The binder, an antibody Fv, covers a largely helical surface on the small subunit of exodeoxyribonuclease VII from Bacteria candidate phyla. Aliphatic and aromatic side chains line this surface, with acidic ones among them. All structures and changes in binding described here come from calculation, not experiment.

Target: MSVKNKQTIAEKTAKLDELVAWFDSGDFELEKALDKYTEAEKLAQEIEKDLLALKNNIEIVKAKFTESE

Starting design: VH: QVQLVQSGAEVKKPGSSVKVSCKASGGDFDMYYYSWVRQAPGQGLEWMGGIIAILGRANYAQKFQGRVTITADESTSTAYMELSSLRSEDTAVYYCARRPIESILKAFLPPGGFGIWGQGTTVTVSS VL: QSALTQPASVSASPGQSITISCTGTSSDVRFGLFVSWYQQHPGKAPKLLIFDVSKRPSGVSHRFSGSKSGNTASLTISGLQAEDEADYYCSSRARGQQVVFGTGTKVTVL

Predicted starting complex, target first:
């Protein structure tokens, strides 16, 4: 696997849902909250990077069609 | 500039379904969280659920879980709310509202900071 | 689950200040953050006045201010004007990724 993400945005979204649900769950422990928050923030940042990369790829494809004039 | 324009008033029979649309003009449709809030006559505001448009991820109020479906269609810049198994108690004005996604993490924490609201859609459920 | 508790009504004369309370039922540190306030005139959609406890969106008068102490958030309207006569709602996050609104407060300008 390359350094580039092989997990889909949908898969990462599902994982983030589980992390956020933990905060509302009976498994919640204040002592573990910082670690869980850090894990959630890291995953959210990965999703943000993947969304930006997707946008940039769309713009590159559009530029190719413009060059074909 | 930015507007949310909702579909027109509806009169429905008990047991049927209603689907209300919320068309956004201007801006990046995907960069918002869209929420649905209803208000029965003479009553307060009641949150029904919302959707992170860019992710297609919906979350629902516990009271409406199983009866409500919230979707977003980027191609038409339109959010939808469908409420099934209608009863007379569902008679209300239904609002869509939105707030920008400040970060992906915050989008999963449903906030109350909705700055843009649609005009409301009256749904009347009667025999 | 539970609605946030607000007084049913508050009244005052023009130029006075009023404060509307919004009280949650839970002391759990996971909830009660990100309190927002809305104004609603009859027949109109709600209008956001305050978000994140005390932040004011662009275009909202500085006469509106928000604060929080313990399990209670407050909206203060200073220099009360006739157009401030409306219903006011607070809103916050609740358990289970829920959003709740307060019971609403009717403000009457005497």
């Amino acid at each position: 696997m390359s350094v580039k993400n092989k997990q889909t945005i949908a898969e990462k979204t599902a994982k983030l849902d589980e992390l956020v649900a933990w905060f509302d769950s009976g498994d919640f422990e204040l002592e573990k909250a910082l670690d869980k928050y850090t894990e959630a923030e890291k995953l959210a940042q990965e999703i943000e990077k993947d969304l930006l990369a997707l946008k940039n790829n769309i713009e590159i494809v559009k530029a190719k069609f413009t060059e074909s004039e | 500039q930015v507007q949310l324009v909702q579909s027109g008033a509806e009169v429905k029979k008990p047991g049927s379904s209603v689907k209300v649309s919320c068309k956004a003009s201007g801006g990046d449709f995907d960069m918002y969280y869209y929420s649905w809030v209803r208000q029965a006559p003479g009553q307060g505001l009641e949150w029904m659920g919302g959707i992170i448009a860019i992710l297609g991820r919906a979350n629902y109020a516990q009271k409406f879980q199983g009866r409500v479906t919230i979707t977003a269609d980027e191609s038409t810049s339109t959010a939808y709310m469908e409420l099934s198994s209608l009863r007379s108690e569902d008679t209300a004005v239904y609002y869509c509202a939105r707030r920008p996604i400040e970060s992906i993490l915050k989008a999963f924490l449903p906030p109350g900071g909705f700055g843009i609201w649609g005009q409301g859609t009256t749904v009347t459920v009667s025999s | 689950q539970s609605a946030l508790t607000q007084p049913a009504s508050v009244s005052a004369s023009p130029g006075q200040s009023i404060t509307i309370s919004c009280t949650g039922t839970s002391s759990d540190v996971r909830f009660g953050l990100f309190v927002s306030w809305y104004q609603q005139h009859p027949g109109k959609a709600p209008k956001l006045l305050i978000f994140d406890v005390s932040k004011r969106p662009s275009g909202v008068s500085h006469r509106f201010s928000g604060s929080k102490s313990g399990n209670t958030a407050s909206l203060t309207i200073s220099g009360l004007q006739a157009e401030d006569e409306a219903d006011y709602y607070c809103s916050s996050r609740a358990r289970g990724q829920q959003v709740v609104f307060g019971t609403g407060t009717k403000v009457t300008v005497l």

Numbering runs sequentially along each chain. At the start, the third heavy-chain loop lies against target residues from Thr13 to Leu51, while the light chain meets the region around target Phe23, Asp24 and Phe28.

## Heavy-chain 99

Q: What does Arg99Asp do in the third heavy-chain loop?

A: It is predicted to strengthen binding and becomes the running best. Neither side chain keeps contact with the target, so the charge reversal presumably acts indirectly. Heavy-chain Leu109 gains target Phe23 and Tyr37, and heavy-chain Met31 gains target Glu48, while packing on target Thr13, Val20 and Leu51 thins.

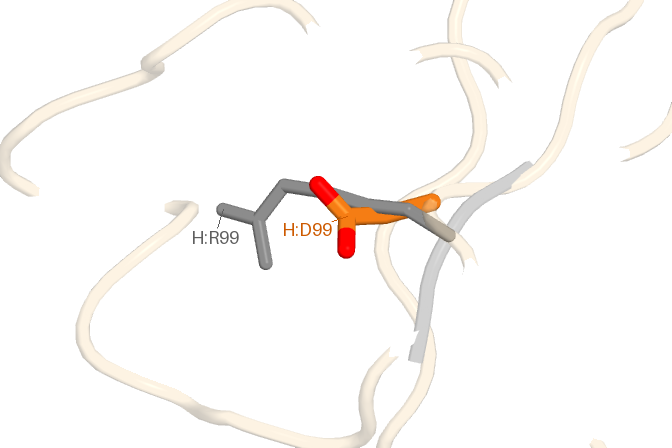
Heavy-chain Arg99Asp, with the old binder laid onto the new pose, shows the old side chain in gray and the new in orange, while target residues, blue in these close-ups, are too distant to draw. These views use one predicted model apiece and draw its polar contacts as dashes; the text goes by what most predictions agree on, which may be fewer bonds.

## Heavy-chain 111

Q: How does Pro111Ile fare in the same loop?

A: The calculation favors it, and it is carried forward. Proline has no steady target contact, whereas isoleucine rests against target Tyr37; light-chain Leu33 also reaches target Leu34. The benefit could come from hydrophobic contact or from freeing the backbone of proline's ring.

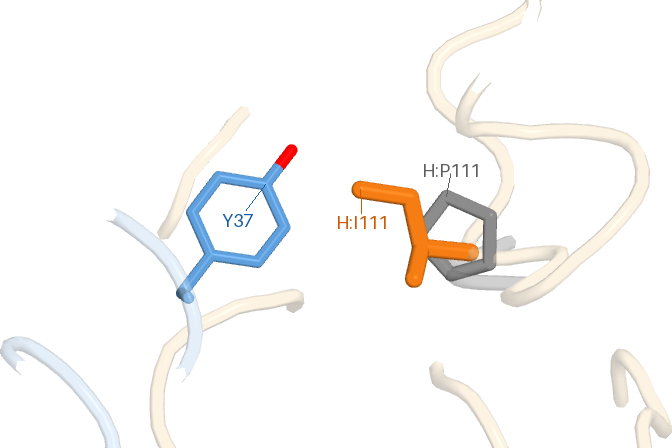
Heavy-chain Pro111Ile is shown with target Tyr37.

## Heavy-chain 111 again

Q: What about heavy-chain Ile111Val?

A: Predicted binding is about the same, and isoleucine stays. The shorter valine loses target Tyr37, while light-chain Phe31 picks up target Phe28. The tie suggests that touching the tyrosine is not the whole reason isoleucine outdoes proline.

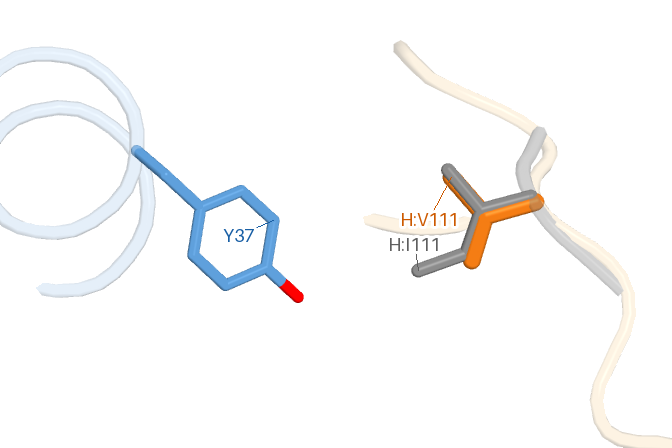
Heavy-chain Ile111Val is shown with target Tyr37.

## Light-chain 30

Q: What follows from Arg30Gly in the first light-chain loop?

A: The modelled interaction hardly changes, so the running best stands. Arginine hydrogen-bonds to the backbone of target Phe23 and lies against target Phe28; glycine does neither. Light-chain Val29 now meets both rings, which may compensate.

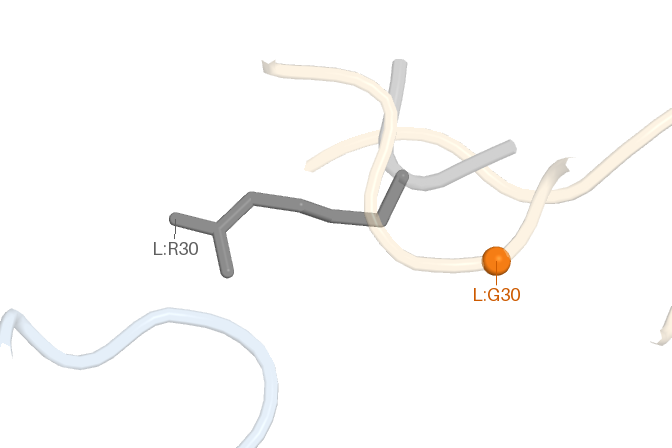
Light-chain Arg30Gly is shown with the old binder laid onto the new pose and no target residue near enough to draw.

## Heavy-chain 56 and 108, light-chain 96

Q: How do heavy-chain Gly56Asn and Phe108Asp fare with light-chain Gly96Ser?

A: The variant is strongly disfavored by the calculation and is dropped. It cannot be placed reliably, so its contacts are unknown. In the running best, heavy-chain Gly56 has no steady contact, light-chain Gly96 bonds through its backbone to target Asp24, and heavy-chain Phe108 covers target Thr13, Leu16, Asp17 and Val20. Trading that ring for a carboxylate near an acid is a plausible culprit, but no change is isolated.

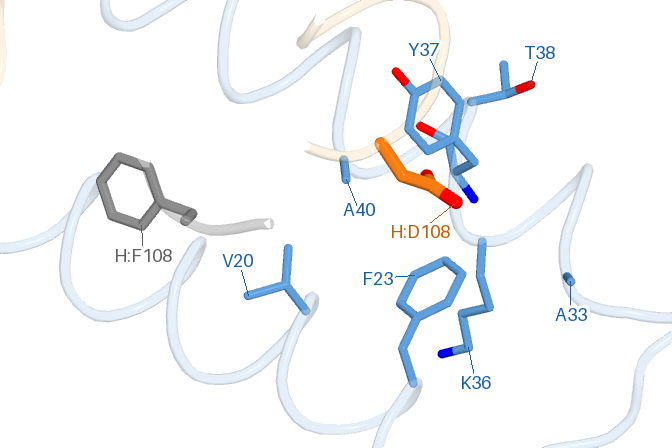
Heavy-chain Phe108Asp, laid onto the earlier design's pose, is shown with target residues including Val20, Phe23 and Tyr37.

## Light-chain 33

Q: What does Leu33Val do in the first light-chain loop?

A: The calculation rates it about equal, and leucine remains. Leucine touches target Ala33 and Leu34, valine only the latter. A smaller hydrophobic group apparently suffices.

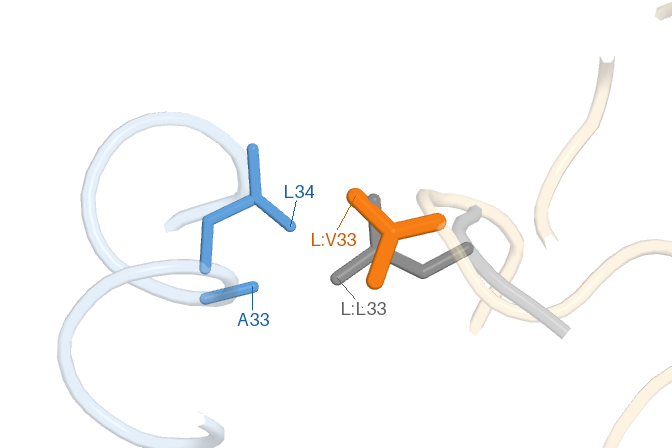
Light-chain Leu33Val is shown with target Ala33 and Leu34.

## Heavy-chain 28

Q: And Asp28Ser, in the first heavy-chain loop?

A: Predicted binding barely moves, and the change is not kept. Neither residue engages the target steadily, which may be why the charge matters little.

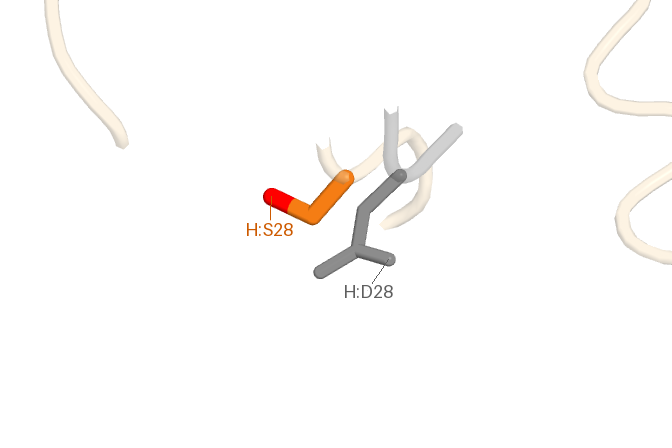
Heavy-chain Asp28Ser is shown with no target residue close enough to draw.

## Light-chain 30 again

Q: How does light-chain Arg30Met compare?

A: It is about level by the score, so arginine stays. Methionine keeps the contact with target Phe28 but gives up the hydrogen bond to the backbone of target Phe23. As with glycine, that bond appears dispensable.

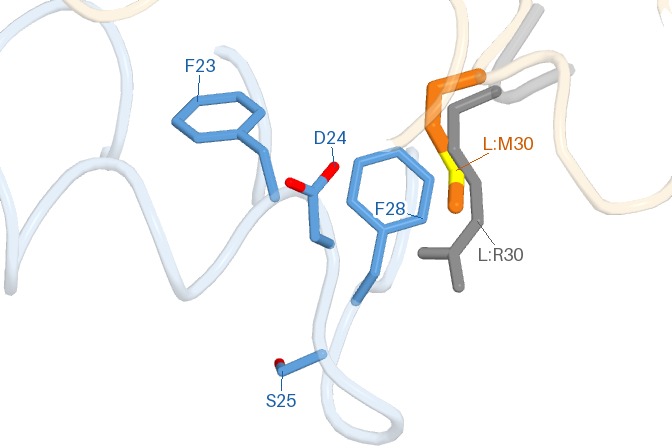
Light-chain Arg30Met is shown with target Phe23, Asp24, Ser25 and Phe28.

## Heavy-chain 55 and 104, light-chain 96

Q: What comes of heavy-chain Leu55Met and Ile104Asn with light-chain Gly96Lys?

A: The variant is predicted to bind far more weakly and is set aside. No trustworthy pose emerges. Beforehand, heavy-chain Leu55 touches target Leu51, and heavy-chain Ile104 nestles against target Ala44, Ile47 and Glu48, with a backbone hydrogen bond to the last. Polar asparagine may suit that largely nonpolar patch poorly, or lysine may disturb the light-chain backbone bond to target Asp24. The effects cannot be separated.

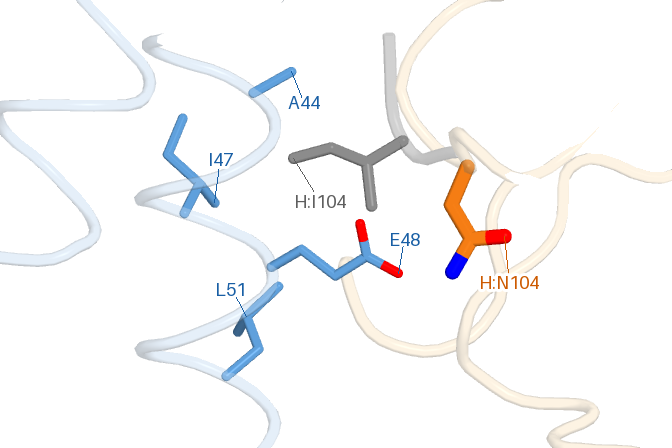
Heavy-chain Ile104Asn is shown with target Ala44, Ile47, Glu48 and Leu51.

## Heavy-chain 105

Q: What does Leu105Ser do in the third heavy-chain loop?

A: The modelled interaction gets much weaker, and leucine is retained. Leucine sits against target Tyr37, Ala40 and Glu41. Serine instead hydrogen-bonds to that glutamate, while heavy-chain Ile104 loses target Ala44 and light-chain Gln97 regains target Val20. A hydrogen bond, which must compete with water, seems poor payment for the lost hydrophobic burial.

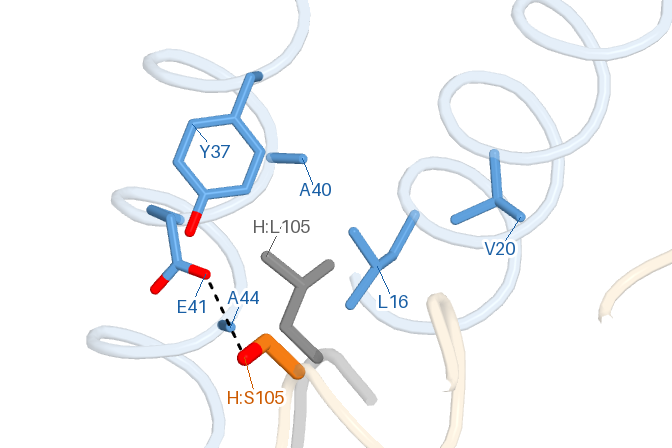
Heavy-chain Leu105Ser is shown with target residues including Tyr37, Ala40 and Glu41.

## Heavy-chain 102, light-chain 29 and 32

Q: How does heavy-chain Glu102Pro fare with light-chain Val29Leu and Gly32Ile?

A: The variant is predicted to bind more tightly and becomes the running best. Light-chain Ile32 settles against target Leu30, which glycine only grazed, and light-chain Leu29 brushes target Phe28 and Leu30, where valine had no steady contact. Light-chain Leu33 shifts from target Ala33 to Leu30, and light-chain Arg30 adds contact with target Asp24. Heavy-chain Pro102, like the glutamate, just skims target Glu48. Covering the target leucine and removing a charge near an acid could both help, but no single change can take the credit.

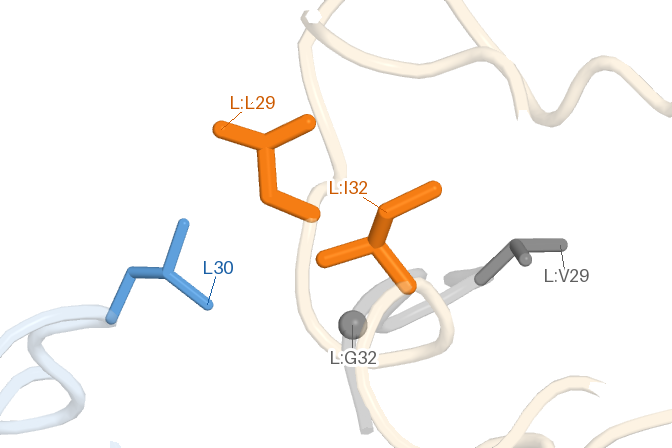
Light-chain Gly32Ile and Val29Leu are shown with target Leu30.

## Heavy-chain 109, light-chain 34 and 97

Q: What happens with heavy-chain Leu109Thr plus light-chain Phe34Met and Gln97Asn?

A: They are predicted to weaken binding and are not kept. Heavy-chain Leu109 spans target Val20, Phe23 and Tyr37; threonine reaches only the valine. Light-chain Met34 keeps target Tyr37 but loses Phe23, and light-chain 97 stays marginal, grazing target Asp24 instead of Asp17. Among other shifts, heavy-chain Glu74 loses its salt bridge to target Lys55. Thinner coverage of the aromatic rings may contribute, though the changes are not isolated.

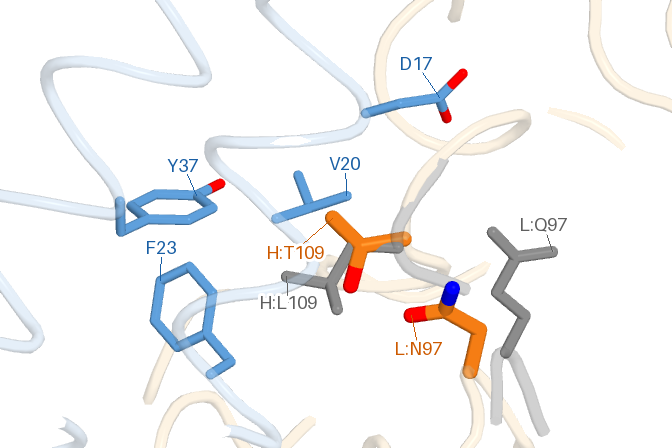
Heavy-chain Leu109Thr and light-chain Gln97Asn are shown with target Asp17, Val20, Phe23 and Tyr37.

## Heavy-chain 109 again

Q: What about heavy-chain Leu109Pro alone?

A: It is far inferior by the score, so leucine stays. Proline holds none of leucine's contacts with target Val20, Phe23 and Tyr37. Contacts with target Asp24, Leu30 and Lys55 also drop away elsewhere, suggesting that proline both empties a hydrophobic site and unsettles the loop.

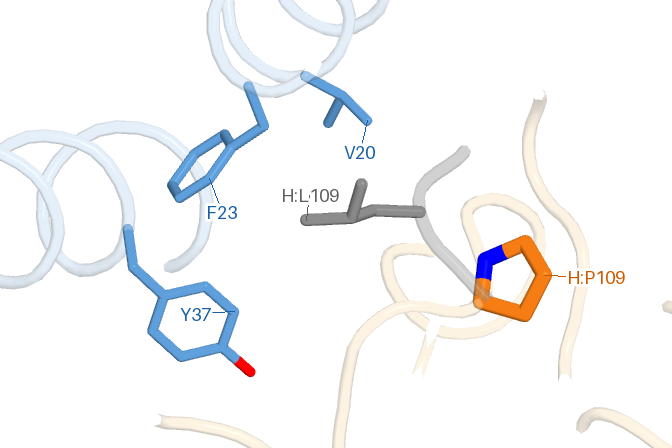
Heavy-chain Leu109Pro is shown with target Val20, Phe23 and Tyr37.

## Heavy-chain 55 and 57, light-chain 34

Q: How do heavy-chain Leu55Phe and Arg57Lys fare with light-chain Phe34Tyr?

A: Predicted binding weakens greatly, and the running best stands. Heavy-chain Phe55 still touches target Leu51, but heavy-chain Lys57 lacks arginine's salt bridge to target Asp17. Light-chain Tyr34 keeps target Tyr37 and loses Phe23. Heavy-chain Ile104 also leaves target Ala44 and Ile47, and the bridge to target Lys55 breaks. Conservative-looking swaps may together spoil the fit, though their shares are unknown.

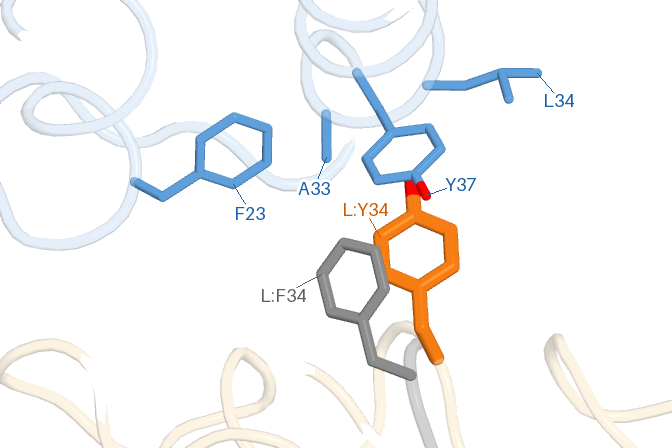
Light-chain Phe34Tyr is shown with target Phe23, Ala33, Leu34 and Tyr37.

## Heavy-chain 109 and 111, light-chain 96

Q: What results from heavy-chain Leu109Met and Ile111Pro with light-chain Gly96Asn?

A: The calculation heavily disfavors the variant, which is discarded. Heavy-chain Met109 keeps leucine's partners, and light-chain Asn96 keeps the backbone bond to target Asp24. Heavy-chain Pro111 loses target Tyr37, heavy-chain Phe108 loses target Val20, and light-chain Ile32 loses target Leu30. Restoring proline reverses an earlier gain, but the contacts do not fully explain so large a drop.

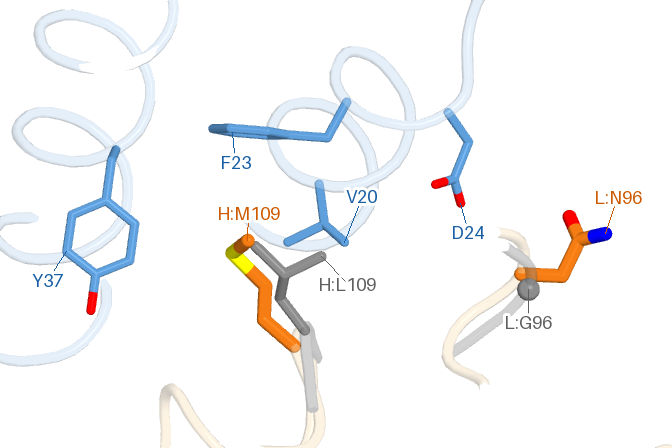
Heavy-chain Leu109Met and light-chain Gly96Asn are shown with target Val20, Phe23, Asp24 and Tyr37.

## The overall best

The best design carries heavy-chain Arg99Asp, Glu102Pro and Pro111Ile with light-chain Val29Leu and Gly32Ile. It is predicted to bind far more tightly than the start, with a confidently modelled interface.

Final design: VH: QVQLVQSGAEVKKPGSSVKVSCKASGGDFDMYYYSWVRQAPGQGLEWMGGIIAILGRANYAQKFQGRVTITADESTSTAYMELSSLRSEDTAVYYCARDPIPSILKAFLPIGGFGIWGQGTTVTVSS VL: QSALTQPASVSASPGQSITISCTGTSSDLRFILFVSWYQQHPGKAPKLLIFDVSKRPSGVSHRFSGSKSGNTASLTISGLQAEDEADYYCSSRARGQQVVFGTGTKVTVL

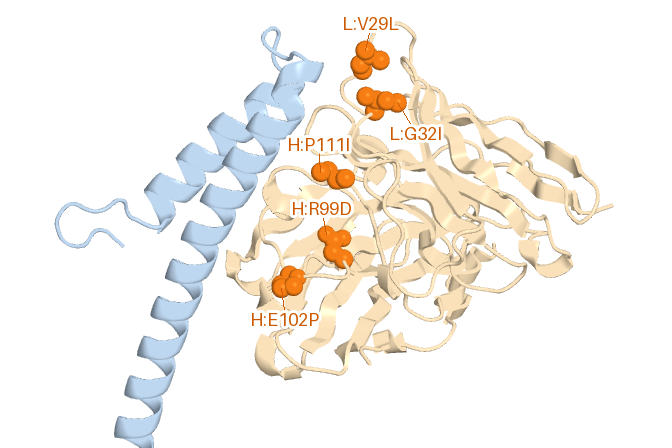
The final complex shows the target in pale blue, the binder in pale orange and the changed side chains as orange spheres.

## What this target wants

The predictions favor a hydrophobic third heavy-chain loop. The clearest evidence supports Leu105 against target Tyr37, Ala40 and Glu41, and Leu109 across target Val20, Phe23 and Tyr37. Nonpolar heavy-chain Ile104 and Phe108 flank them, though both are tested only in combinations. Heavy-chain 111 does well with isoleucine or valine, and heavy-chain 99 with aspartate over arginine.

The favored design also places light-chain Ile32 and Leu33 over target Leu30, and light-chain Phe34 against target Phe23 and Tyr37. Salt bridges join heavy-chain Arg57 to target Asp17, heavy-chain Asp30 and Glu74 to target Lys55, and light-chain Arg93 to target Asp24. Heavy-chain 28 and light-chain 30 and 33 tolerate the substitutions tried.

The calculations argue against serine at heavy-chain 105 and proline at heavy-chain 109 or 111. More tentatively, they discourage polar residues at heavy-chain 104 and 108, and replacing light-chain Gly96 or Phe34, since those changes appear only alongside others.